Mutating a minibinder against a bacterial CBS domain-containing protein

The binder covers a surface of this bacterial CBS domain-containing protein made mostly of loops, where aromatic side chains lie beside acidic ones. The binder itself is a helical miniprotein of 79 residues.

Target sequence: METKRAGDLMIPLDRYPHIPYWFTLRQAMVEMEKSEIEIDGRKSLPRVVLVFDETYRLLGMIRRRDILRGLEPSFLTSQPLEYRKKLFDVKMDPNLSMLSPERLLEGLRERAERPVRDVMRPIQVTVEFEDHMVKVIYEMVDNNLSLLPVLQNGKVVGVVRSVDVFHEIAQLLL

Starting binder sequence: SRRRRRALRRYLRRLRRAARQGKRAIRSGKGFSPDSESREEREENLLEFLKRELKAYLRRNGMKFTEEEIQKIAEDLLQ

At the start, the binder's first helix lies against target W22 and F23, and the following loop reaches target Y21 and R57. Its second helix runs past target E54 and Y56 toward D14. All structures and effects here come from a prediction model rather than from measurement, so real binding may differ. Each round mutates the baseline, the best design so far.

Round 1. With G22->Y, L46->K and E53->I, predicted binding is weaker. Binder G22 only grazes target W22, L46 rests against that ring, and E53 hydrogen-bonds to target H18 and Y56. The variant cannot be placed reliably, but crowding the tryptophan, putting a charge beside it and losing hydrogen bonds are all plausible costs.

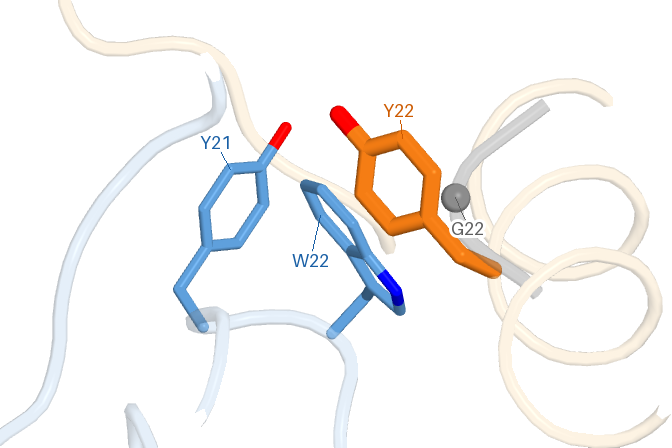
Binder G22->Y, overlaid on the earlier design's pose, with the old side chain gray, the new one orange, and target Y21 and W22 blue. Each close-up shows one of several predicted models, with close polar atoms joined by dashes; the text counts only contacts that most of the models share.

Round 2. The second-helix mutations N45->L and R59->S are predicted to impair binding. In the baseline, N45 lies against target E54 and T55, and R59 forms a salt bridge with target D14. The new contacts are uncertain, though leucine may suit those polar neighbors poorly, and serine cannot supply a charge pair.

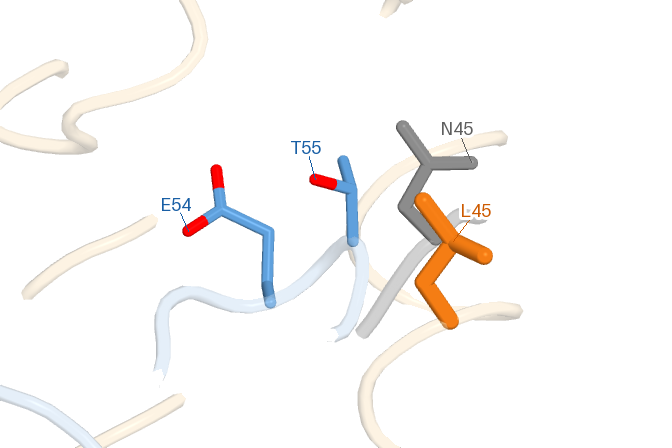
Binder N45->L beside target E54 and T55.

Round 3. Q21->K and A56->V have a strongly negative predicted effect. Binder Q21 leans on target W22 and hydrogen-bonds to its backbone and to target Q27, while A56 hardly reaches target D14. No dependable complex emerges. An amide can both donate and accept hydrogen bonds, so lysine, which only donates, may be a poor substitute.

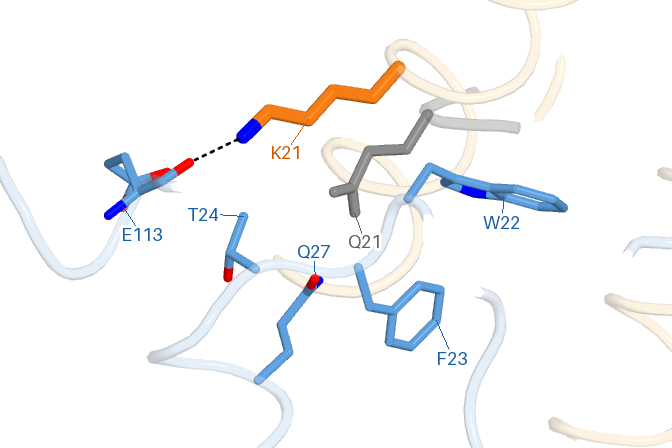
Binder Q21->K near target W22, F23, T24 and Q27.

Round 4. A18->M, P34->K and E53->M are predicted to weaken binding. They alter first-helix A18, which touches target F23, loop residue P34, which meets target R57, and E53 with its hydrogen bonds. The variant's position is unresolved, but lysine could repel the target arginine, and methionine cannot reproduce the bonds of a carboxylate.

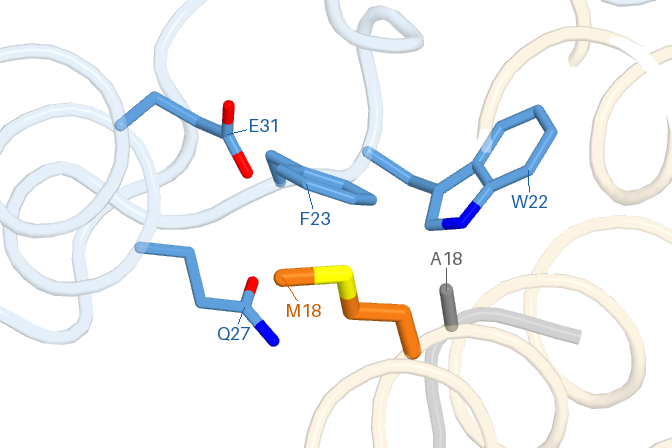
Binder A18->M with target W22, F23, Q27 and E31.

Round 5. For Q21->E with R59->Y, the predicted effect is negative. Glutamate keeps the shape of binder Q21 but cannot donate a hydrogen bond to the target W22 backbone, and tyrosine gives up the charge facing target D14. Either loss could matter, although there is no trustworthy pose to check.

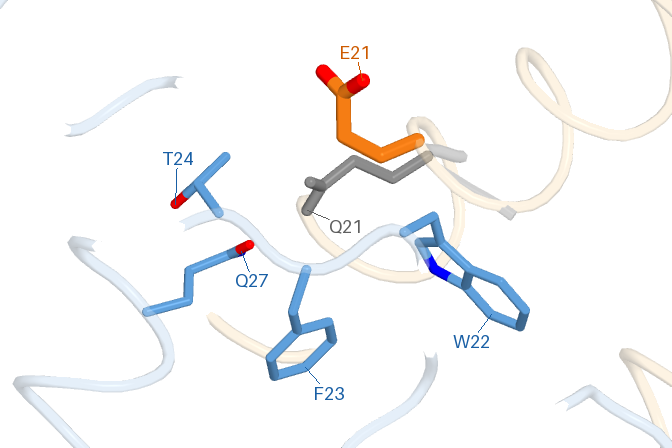
Binder Q21->E alongside target W22, F23, T24 and Q27.

Round 6. E37->Y, F49->N and R60->H make predicted binding much weaker. In the baseline, F49 sits among target P20, E54 and Y56, R60 bonds to the target D14 backbone, and E37 lies near the like-charged target E54. The variant has no clear placement. Losing the large nonpolar side chain at 49 may outweigh any relief of charge repulsion.

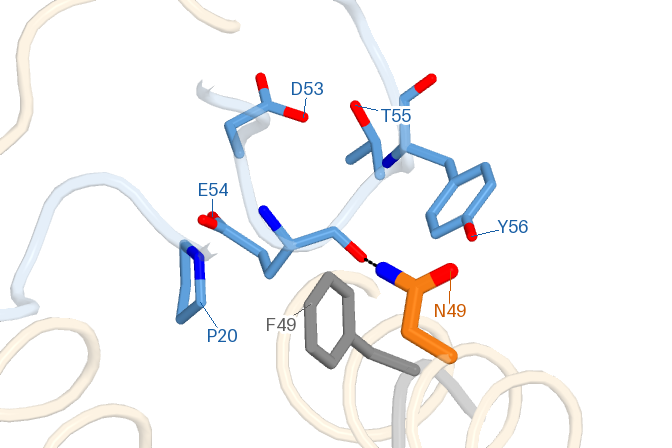
Binder F49->N among target P20, E54 and Y56.

Round 7. Together, Q21->K, F49->M and R59->H are predicted to impair binding severely. They replace the amide at target W22, the ring at target Y56 and the arginine at target D14 all at once. With the bound arrangement in doubt, the loss cannot be assigned to any one mutation.

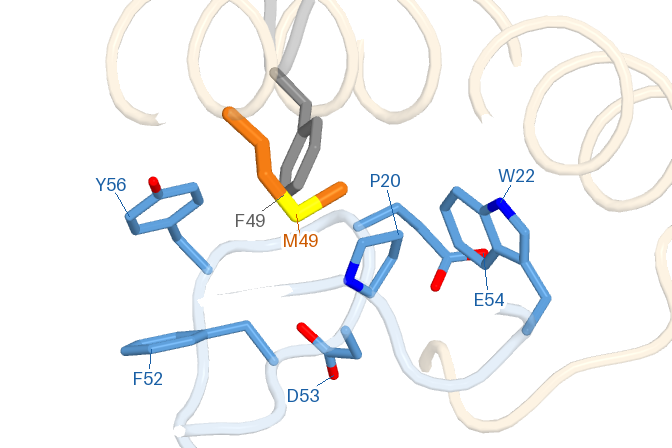
Binder F49->M with target P20, W22, E54 and Y56.

Round 8. The predicted effect of A25->M, E37->D and F49->L is strongly negative. Binder A25 just brushes target Y21 and W22, so methionine may be too long there. Aspartate keeps the negative charge near target E54, and leucine swaps a flat ring for a branched chain. These remain guesses, since the model settles on no convincing complex.

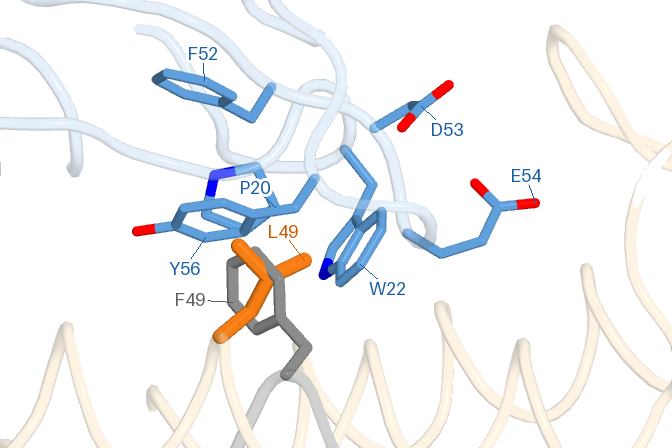
Binder F49->L near target P20, W22, E54 and Y56.

Round 9. F49->M and A56->I are predicted to strengthen binding greatly. Binder M49 trades the ring's contacts with target P20 and E54 for one with W22, stays against Y56 and adds a backbone hydrogen bond to it. Binder I56 rests on target D14, which alanine scarcely reached. Elsewhere, binder A25 closes against target W22, and R52 gains a salt bridge with target D14. Flexible methionine and bulkier isoleucine may seat the helix more snugly, though neither is tested alone. Both enter the baseline.

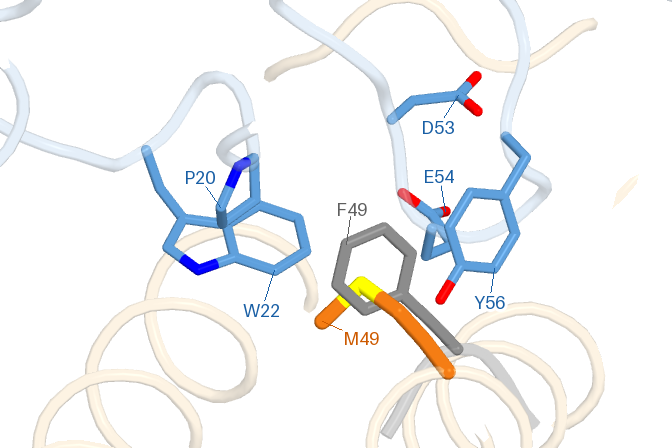
Binder F49->M beside target P20, W22, D53, E54 and Y56.

Round 10. After R14->M, F32->Y and R42->K, predicted binding is far weaker. Binder position 14 makes no lasting contact, and Y32 keeps the phenylalanine's target partners Y21, L59, R117 and M120. The clearest change is at 42, where arginine hydrogen-bonds to target Y21 and pairs with target E54, but lysine only skims E54. Backbone hydrogen bonds from binder K30 and M49 also vanish.

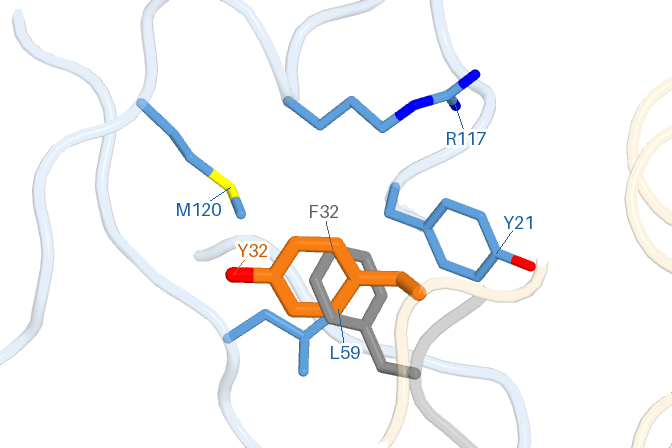
Binder F32->Y among target Y21, L59, R117 and M120.

Round 11. P34->W with N45->K is predicted to weaken binding sharply. Binder W34 still meets target R57, and K45 still lies against target E54 and T55, but binder S33 loses its hydrogen bond to E54. Removing a rigid proline may loosen the loop, though the contacts alone do not explain so large a drop.

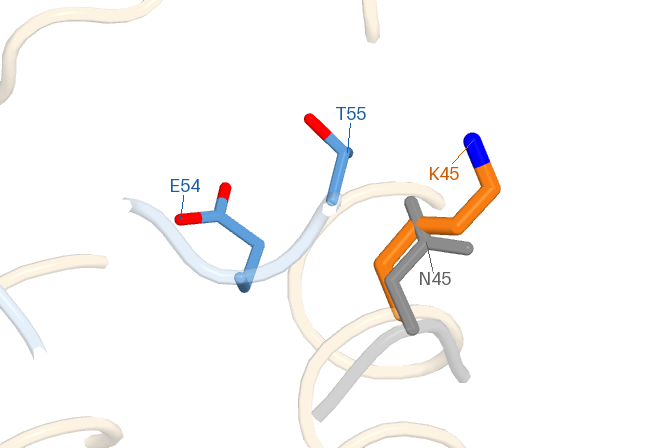
Binder N45->K next to target E54 and T55.

Round 12. R14->M, F32->Y and L47->K are predicted to improve binding. Binder Y32 keeps target Y21 and L59 but loses R117 and M120, and positions 14 and 47 have no consistent target contact before or after. The contacts therefore do not explain the gain. The difference from round 10 lies in retaining R42, adding K47, or both. All three mutations join the baseline.

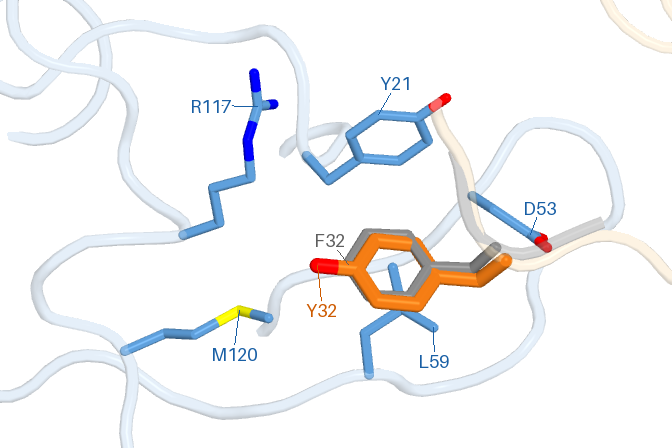
Binder F32->Y with target Y21, D53, L59, R117 and M120.

Round 13. A18->M, A25->L and R42->K have a large negative predicted effect. The two binder alanines fit against the aromatic stretch from target Y21 to F23, while R42 links target Y21 and E54. The variant cannot be positioned with confidence, and added bulk may compound the loss of the arginine's bonds.

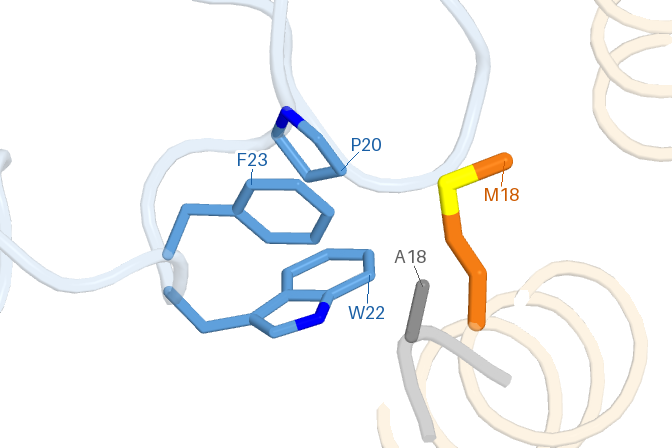
Binder A18->M near target P20, W22 and F23.

Round 14. With just A18->M and A25->L, predicted binding is weaker than the baseline's. Both keep their target partners, M18 adds target P20, and binder Y32 regains target R117, so more contact need not mean a better fit. The loss is milder than in round 13, showing that R42->K carries its own predicted cost in this setting.

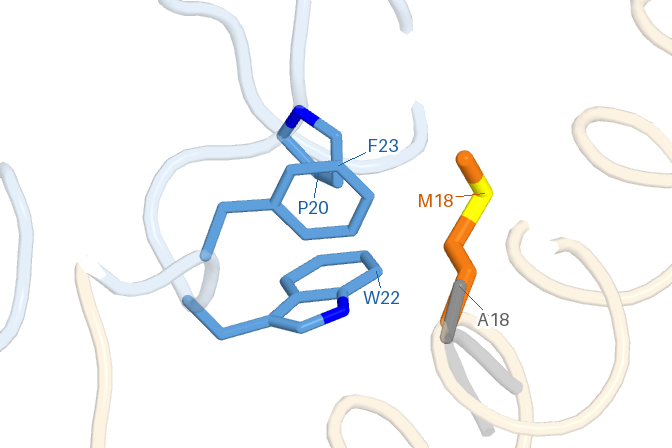
Binder A18->M alongside target P20, W22 and F23.

Round 15. R52->N and L78->M leave predicted binding about the same, and neither is kept. Binder R52 pairs with target D14 and lies along target Y56, whereas N52 hydrogen-bonds to Y56, perhaps an even trade. Position 78, in the third helix, has no stable contact with the target either way.

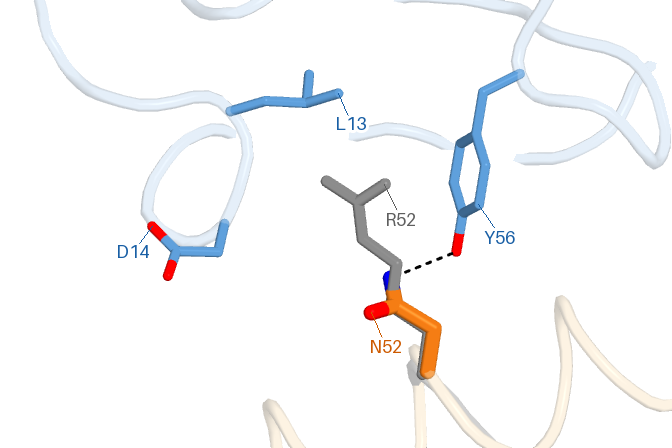
Binder R52->N with target L13, D14 and Y56.

Round 16. A18->M plus R42->K is predicted to impair binding. Binder M18 again reaches target P20, while K42 loses the hydrogen bond to target Y21 and the salt bridge with target E54. Lysine's single amino group probably cannot span both partners as arginine's broad guanidinium does. The deeper loss in round 13 suggests that A25->L adds a further penalty.

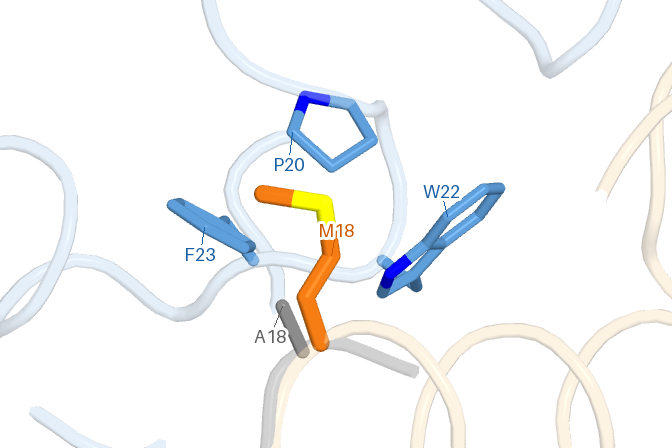
Binder A18->M beside target P20, W22 and F23.

The best design is the baseline from round 12, carrying R14->M, F32->Y, L47->K, F49->M and A56->I. Its predicted binding is much stronger than the starting design's, and its interface is modelled with confidence.

Final binder sequence: SRRRRRALRRYLRMLRRAARQGKRAIRSGKGYSPDSESREEREENLKEMLKRELKIYLRRNGMKFTEEEIQKIAEDLLQ

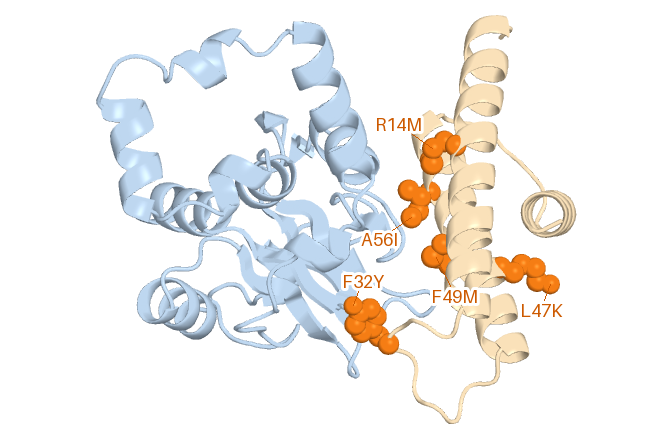
The whole final complex, with the target pale blue, the binder pale orange and the side chains that differ from the start as orange spheres.

For this target, the predictions favor a close, largely nonpolar fit around its Y21, W22, F23 and Y56. The binder supplies small alanines at 18 and 25, an aromatic ring at 32, leucine at 46 and methionine at 49, the last favored together with isoleucine at 56 against target D14. Polar side chains surround that core: binder Q21 bonds to target W22 and Q27, binder E53 to target H18 and Y56, and binder R42 to target Y21 and E54. Binder R52 and R60 engage target D14, though position 52 appears to tolerate asparagine.

The predictions argue most directly against lysine at binder position 42 and against extra bulk in the first helix where it faces the target's aromatic loop. With less certainty, because the mutations come in groups, they also disfavor a charge at 21, a nonpolar residue at 53, and the replacement of P34, N45 or R59.